A designed minibinder against a phospholipase C family protein

A tryptophan stands on a helix of the target, offering its broad ring to a binder, with lysines and a tyrosine following on the next turns. The target is a zinc dependent phospholipase C family protein from Oceanirhabdus, possibly a single domain of it, and the binder is a helical protein of 84 residues. Every structure and binding effect described here is calculated, and none is measured.

Target sequence: MKNGVKNMATWVAHIKVAERLLEKLKLDDEMFLAGNTGPDSGVPNEDHSAFTPGKKITHWLDETLDVEYQTKINAENFFDQHIKNRKLEEKEKSFLIGYYTHLLTDIEWSKMHAGIMKRDNEYYEKLKSDKNFIWTVKKDWYGLDYKYIKENENCIFNRVYKNIKEIPDYLDYFPKDAFINQKEAIVDYYTEKNESKFSKEFKYLTEDMMEQFIEGCSANILEILNKKGFIN

Starting binder: SVMEKRDGMLEYADNNMDPDLAKVFQNAADLLDRVEASDDKAEIIALIEQIIQLIEDFLAENKSKAGESGLKLMEEYLEAVKNS

A model of the two together, with the target as the first chain:
Amino acid sequence: MKNGVKNMATWVAHIKVAERLLEKLKLDDEMFLAGNTGPDSGVPNEDHSAFTPGKKITHWLDETLDVEYQTKINAENFFDQHIKNRKLEEKEKSFLIGYYTHLLTDIEWSKMHAGIMKRDNEYYEKLKSDKNFIWTVKKDWYGLDYKYIKENENCIFNRVYKNIKEIPDYLDYFPKDAFINQKEAIVDYYTEKNESKFSKEFKYLTEDMMEQFIEGCSANILEILNKKGFIN
Amino acid sequence: SVMEKRDGMLEYADNNMDPDLAKVFQNAADLLDRVEASDDKAEIIALIEQIIQLIEDFLAENKSKAGESGLKLMEEYLEAVKNS
């Protein structure tokens, strides 16, 4: 079966995980947040026939990875190539750790979604039989994002992420300005889209399930980063 | 080619971008599969016009560079088919 790229966390789910981690980490807030949306910054070509880079490259997909979770993201290969044993300035370090965090969050999201499918056969059968059902599911996911942003004026999305003015081209496998342009597109999605287009009722992921994910995911990632020496 | 256009729309849907546009592009890709399978010019034109309508409906309510590019691509394809 094809890797479940459709089973990856929403943009604001990544930002919420980052928000919880920043309560414990001494990183540059803006660059850590920018890194946490970095893997979603592939740039479509003019006719949409390809992305530069594609998801395999941006998310470090590795089909040879012997893991039980559905999305085979080799986050450790990213860490080894771009972070491990490097002398990094604070802003670049914060961005790269953010990028790494995004990859870990998508692994955790894939596991959480796989758990839903194991526990709910009707949901699983709908995903298999109706190719549009995943987009119905994702509208609930992005609707929870919107609800959070609107109800929490002081959340890090509103306070910090929206106001990022520059994101350097820290990874050379992305085109120039890919990260800052994607940040603007993400902000525009939640602030310029008609409010009526967001779900108001959440059948396929509840607010409590999302908050439980954010709490558990951020705790797991914090432990990983601590073991790698990024918590003082 | 039709299959290149179809594949690009599916790749957009797979890249965890705007989920509303991703749904439109997945539906458009399904209609392009029907275009590829058809040898009836009138049917092909009607299918491409359906794709254009889906994208226009989305753009009436949403700002999207990807949506605008997809629309332009389909409009150019429609003209090419009509003139063949």

The binder's first two helices and their connecting loop meet the target's tryptophan, Trp135, along with its Phe51, Lys138, Lys139 and Tyr142. The binder's fourth helix reaches the target's His48. Each candidate carries replacements in the binder and is compared with the template, the best design so far.

Changing glutamate 11 to aspartate and lysine 65 to glutamine reduces predicted binding. In the template, Glu11 of the first helix rests on the target's Phe51, and Lys65 grazes its His48. A shorter acid may reach the ring less well, but the candidate has no reliable pose in which to check this.

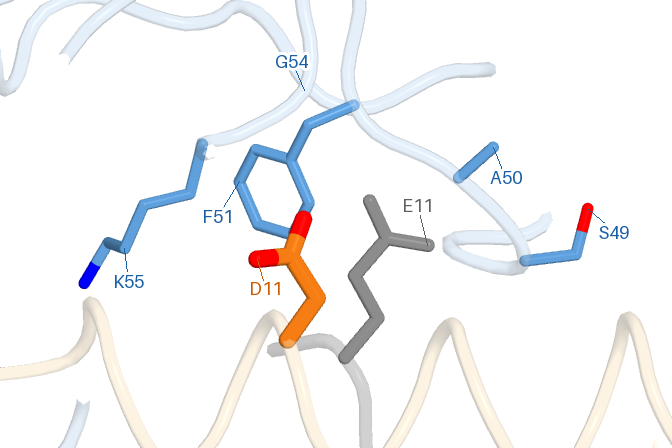
Glutamate 11 to aspartate near the target's Phe51 and Lys55, with the old side chain gray, the new one orange and target residues blue. These views use one predicted model apiece and draw its polar contacts as dashes; only those that persist from model to model count as bonds in the text.

Aspartate 18 to proline, proline 19 to aspartate and phenylalanine 25 to methionine are together predicted to destabilize the complex greatly. The template's loop residue Asp18 pairs with the target's Lys193, and Pro19 begins the second helix against the target's Lys138 and Tyr142; Phe25 has no steady contact. The new pose is uncertain, though moving a proline could plausibly distort this turn.

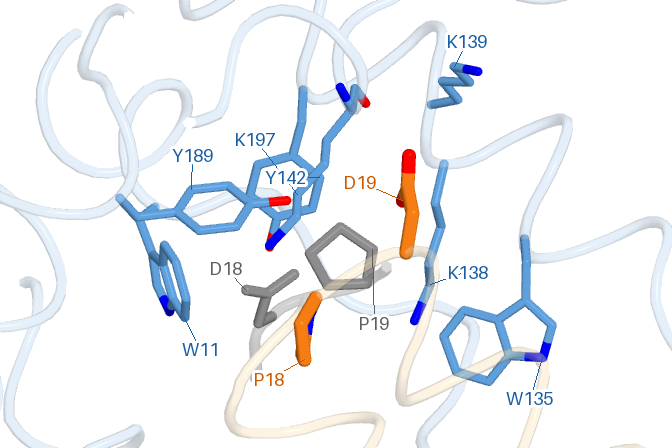
Aspartate 18 to proline and proline 19 to aspartate, with the target's Lys138, Tyr142 and Tyr189.

With proline 19 to leucine and aspartate 20 to tryptophan, predicted binding is sharply reduced. The binder gives up both the rigid proline and the acid that pairs with the target's Lys139. Either loss could matter, and no dependable placement emerges.

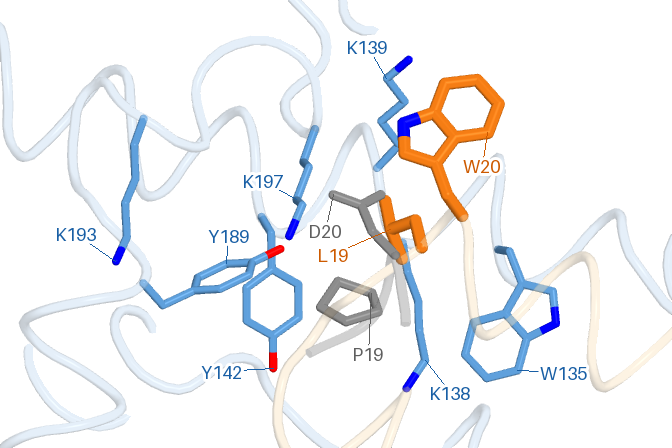
Proline 19 to leucine and aspartate 20 to tryptophan, with the target's Lys139 and Tyr142.

Combining proline 19 to aspartate with aspartate 30 to glutamate is predicted to destabilize the complex severely, leaving its geometry unresolved. Glutamate retains the charge with which Asp30, on the second helix, binds the target's Lys131, so suspicion falls more on the lost proline.

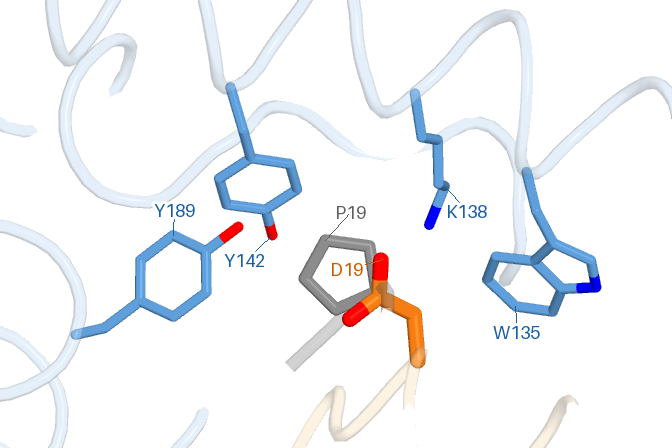
Proline 19 to aspartate, laid onto the template's pose, near the target's Lys138 and Tyr142.

The next candidate carries glutamate 11 to leucine, proline 19 to leucine and aspartate 30 to alanine, and its predicted binding is much reduced. Residues touching the target's Phe51, Tyr142 and Lys131 all change, and alanine cannot form a salt bridge. Without a trustworthy pose, these effects cannot be separated.

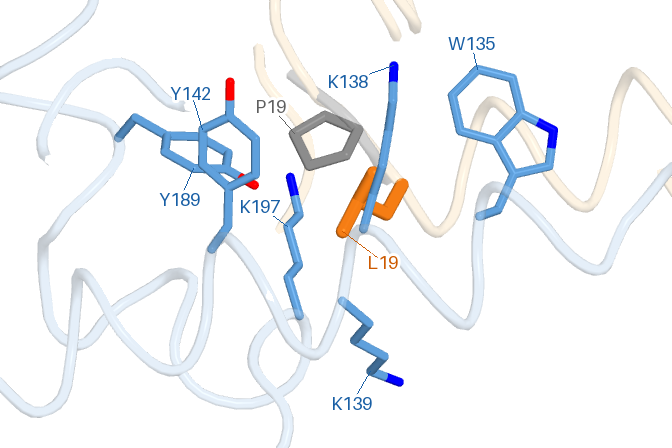
Proline 19 to leucine, with the target's Trp135, Lys138 and Tyr142.

Serine 69 to histidine leaves predicted binding essentially unchanged. Serine, on the fourth helix, only brushes the target's Glu46 and His48, whereas histidine lies against His48 and hydrogen bonds to it. The closer contact brings no evident benefit, and serine stays.

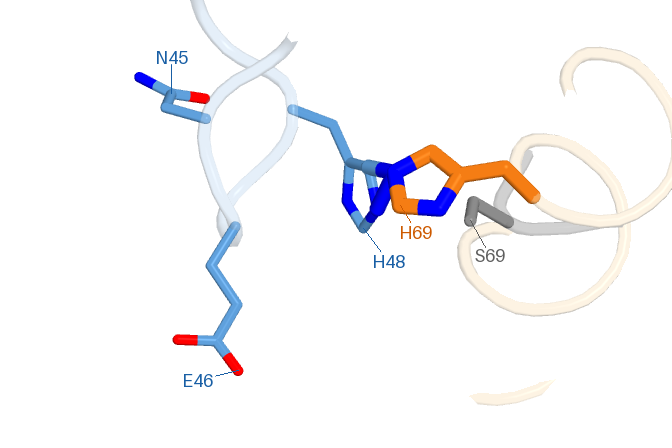
Serine 69 to histidine beside the target's Glu46 and His48.

Tyrosine 12 to glutamate with asparagine 15 to histidine is predicted to destabilize the complex. Both positions lie on the first helix. Glu12 trades tyrosine's packing on the target's Phe51 for a hydrogen bond to its His48, while His15 keeps asparagine's contacts with the target's Phe51 and Lys55. The binder shifts and gains contacts with the target's Lys197 and Phe198, which may not repay the lost aromatic packing.

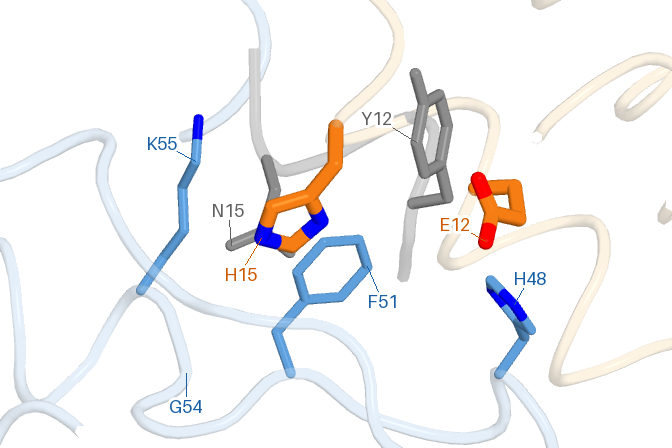
Tyrosine 12 to glutamate and asparagine 15 to histidine, with the target's His48, Phe51 and Lys55.

For aspartate 14 to phenylalanine, proline 19 to valine and serine 69 to asparagine, predicted binding is reduced. The template's Asp14 touches the target's Val5, and its Ser69 is peripheral. Valine is a poor mimic of proline's backbone constraint, but the candidate's placement is too doubtful to establish a cause.

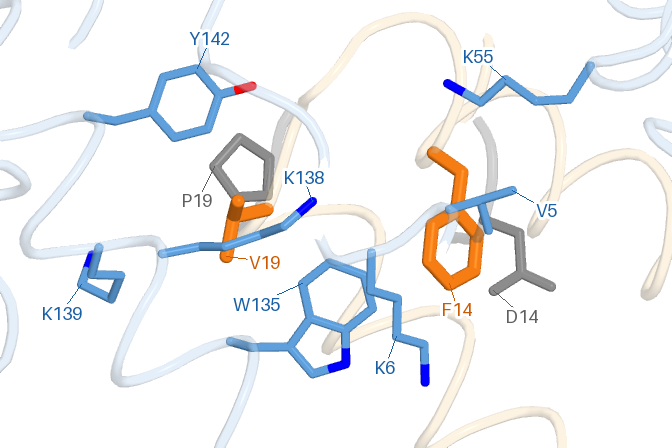
Aspartate 14 to phenylalanine and proline 19 to valine, laid onto the template's pose, with the target's Val5, Lys138 and Tyr142.

Replacing asparagine 27 with aspartate and asparagine 62 with valine is predicted to destabilize the complex strongly. Asn27, on the second helix, hydrogen bonds to the target's Asn132, and aspartate lacks its donor group. Asn62 makes no steady contact, but valine might strain its loop. No clear pose distinguishes these possibilities.

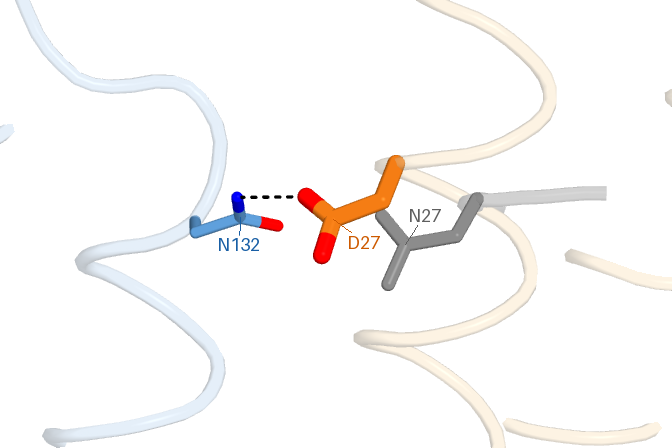
Asparagine 27 to aspartate beside the target's Asn132.

Asparagine 15 to leucine, made alone, reduces predicted binding. Asparagine lies against the target's Phe51 and Lys55, and leucine offers similar size without polar groups. The position may need hydrogen bonding capacity, although the new contacts cannot be modelled with confidence.

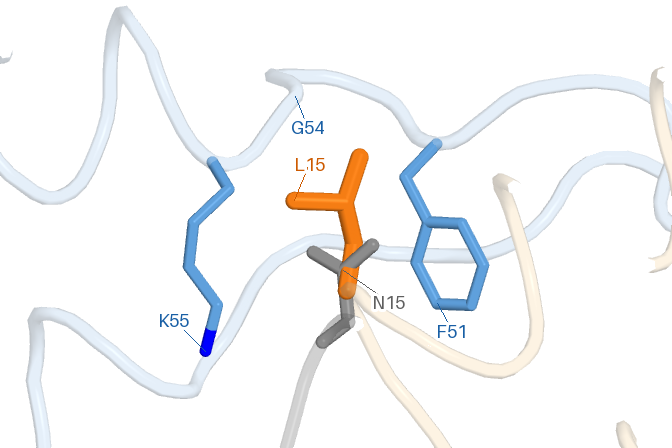
Asparagine 15 to leucine, laid onto the template's pose, near the target's Phe51 and Lys55.

After asparagine 16 to alanine and phenylalanine 25 to tryptophan, predicted binding is about the same. Asn16's hydrogen bonds to the target's Lys138 and Tyr142 disappear, alanine just grazes the target's Trp11, and Trp25 stays out of steady contact. The binder moves, and new bonds from its Tyr12 and Asp18 to the target's His48 and Lys197 may compensate. The starting design remains the template.

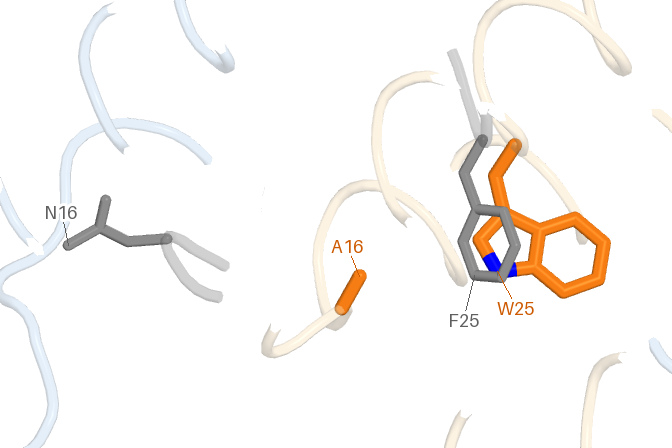
Asparagine 16 to alanine and phenylalanine 25 to tryptophan, with the old binder laid onto the new pose.

Asparagine 15 to histidine with methionine 17 to glutamine is predicted to stabilize the complex greatly. In the loop, Met17 touches the target's Phe51; after a shift in pose, Gln17 instead nestles among the target's Trp11, Tyr142 and Tyr189. It hydrogen bonds to the target's Trp11 backbone and Tyr190, and through its own backbone to Tyr189. His15 keeps the Phe51 contact and bonds to the backbone of the target's Asp40, while the binder's Asp14 reaches the target's Trp135 and Lys138. An amide seems well suited to this aromatic yet polar pocket, but the credit belongs to the pair. This candidate becomes the template.

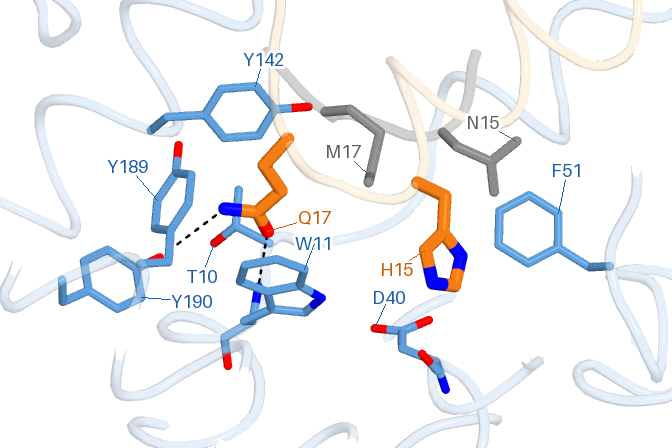
Methionine 17 to glutamine and asparagine 15 to histidine, with the old binder laid onto the new pose, among the target's Trp11, Asp40, Phe51, Tyr142 and Tyr189.

With glutamate 4 to glycine, lysine 63 to proline and lysine 65 to glutamate, predicted binding is improved. Positions 4 and 63 make no steady contact, and Glu65 touches the target's His48 more lightly than lysine does. The binder's Asp18 and Pro19 gain contact with the target's Lys197, while its Glu11 and Lys23 lose the target's Phe51 and Thr136. These exchanges do not readily explain the gain, though proline may stiffen its loop. All three replacements are carried forward.

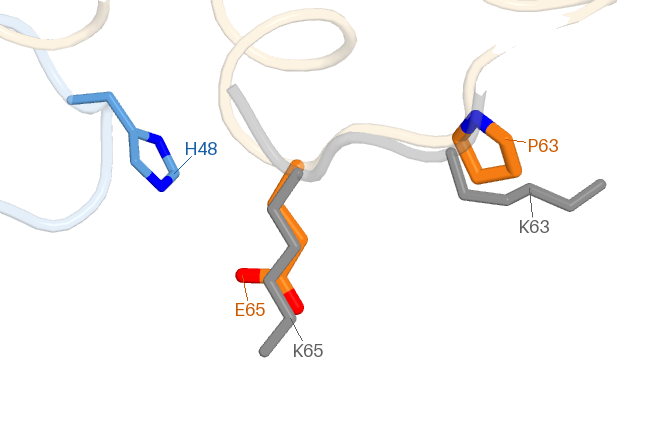
Lysine 65 to glutamate and lysine 63 to proline, with the target's His48.

Arginine 6 to methionine is predicted to stabilize the complex. Neither side chain, on the first helix, steadily touches the target, and the contacts just gained with its Lys197 lapse. The effect may therefore arise within the binder. Met6 joins the template.

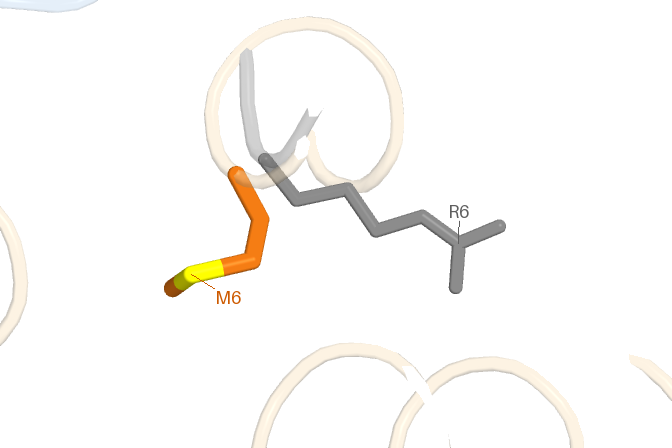
Arginine 6 to methionine, with no target residue close enough to draw.

Lysine 23 to tyrosine and asparagine 27 to glutamine leave predicted binding practically unchanged. On the second helix, tyrosine keeps lysine's contact with the target's Asn132 and adds its Trp135, but glutamine loses the hydrogen bond to Asn132. Gain and loss may cancel, and neither replacement is kept.

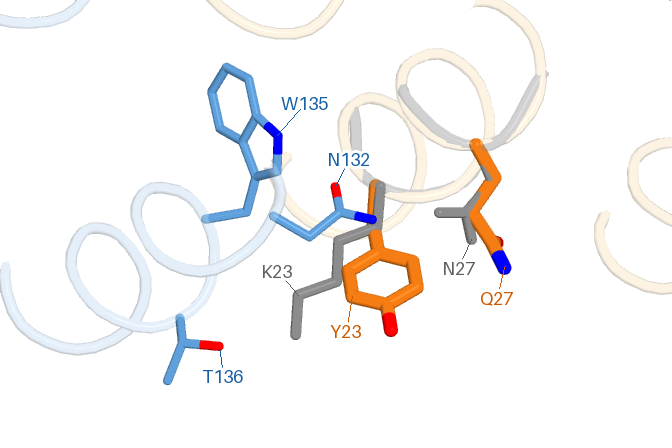
Lysine 23 to tyrosine and asparagine 27 to glutamine, with the target's Asn132 and Trp135.

Glutamine 17 to tyrosine, proline 19 to tryptophan and alanine 66 to leucine reduce predicted binding steeply. Tyr17 touches the same rings and bonds to the target's Trp11, but loses glutamine's bond to the Trp11 backbone and the backbone bond to the target's Tyr189. Trp19 adds the target's Lys138 to proline's contacts. Leu66, like alanine, meets the target's His48, while the binder's Ser69 loses hold of that loop. The added bulk probably disturbs a close fit.

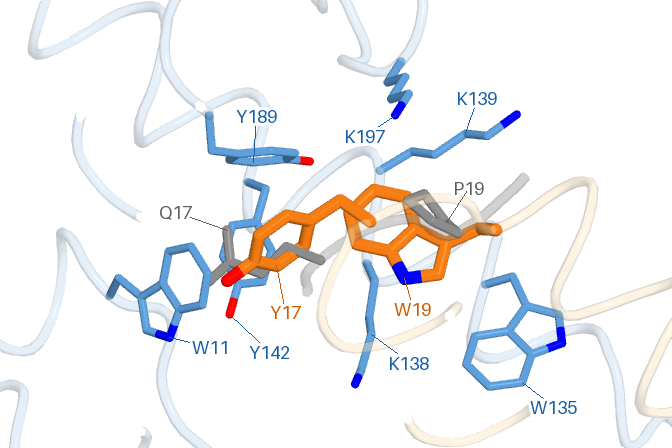
Glutamine 17 to tyrosine and proline 19 to tryptophan, with the target's Trp11, Trp135, Tyr142 and Tyr189.

Proline 19 to phenylalanine, asparagine 27 to glutamine and asparagine 62 to tryptophan are predicted to destabilize the complex. Phe19 keeps proline's contacts and adds the target's Lys138, Gln27 again loses the bond to its Asn132, and Trp62, like asparagine, only skims the target. The binder's Gln17 exchanges its bond to the target's Trp11 backbone for one to Tyr142, suggesting that a large ring at position 19 unsettles the neighboring loop.

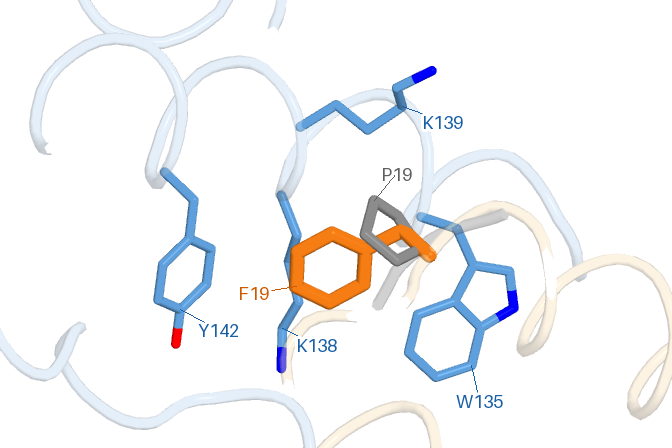
Proline 19 to phenylalanine, with the target's Trp135, Lys138, Lys139 and Tyr142.

The best design is the template carrying Gly4, Met6, His15, Gln17, Pro63 and Glu65. Its predicted binding is greatly improved over the start, and its interface is modelled with confidence.

Final binder: SVMGKMDGMLEYADHNQDPDLAKVFQNAADLLDRVEASDDKAEIIALIEQIIQLIEDFLAENPSEAGESGLKLMEEYLEAVKNS

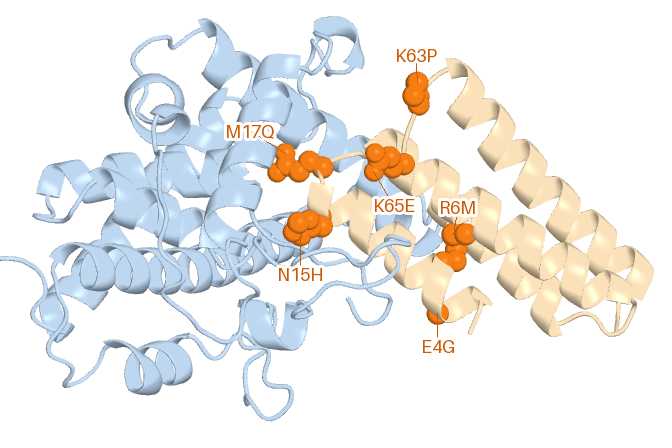
The final complex, with the target pale blue, the binder pale orange and side chains that differ from the start as orange spheres.

The predictions favor a binder that places glutamine at position 17 among the target's Trp11, Tyr142 and Tyr189, together with histidine at 15 against the target's Phe51 and Asp40 backbone. Tyrosine at 12 covers the target's Phe51 and His48, and the binder's Leu10, Pro19 and Ala22 give Trp135 a nonpolar partner. Acids at 14 and 20 meet the target's Lys138 and Lys139, those at 30 and 33 meet its Lys131, and asparagine at 27 bonds to its Asn132. Much of this rests on modelled contacts, with few positions tested singly.

The predictions disfavor leucine at 15, bulky rings at the turn formed by positions 17 to 19, and loss of Pro19: every candidate without that proline fares worse, although each also carries other replacements. Extra contact alone is a poor guide, and the target appears to prefer compact side chains with well placed hydrogen bonds.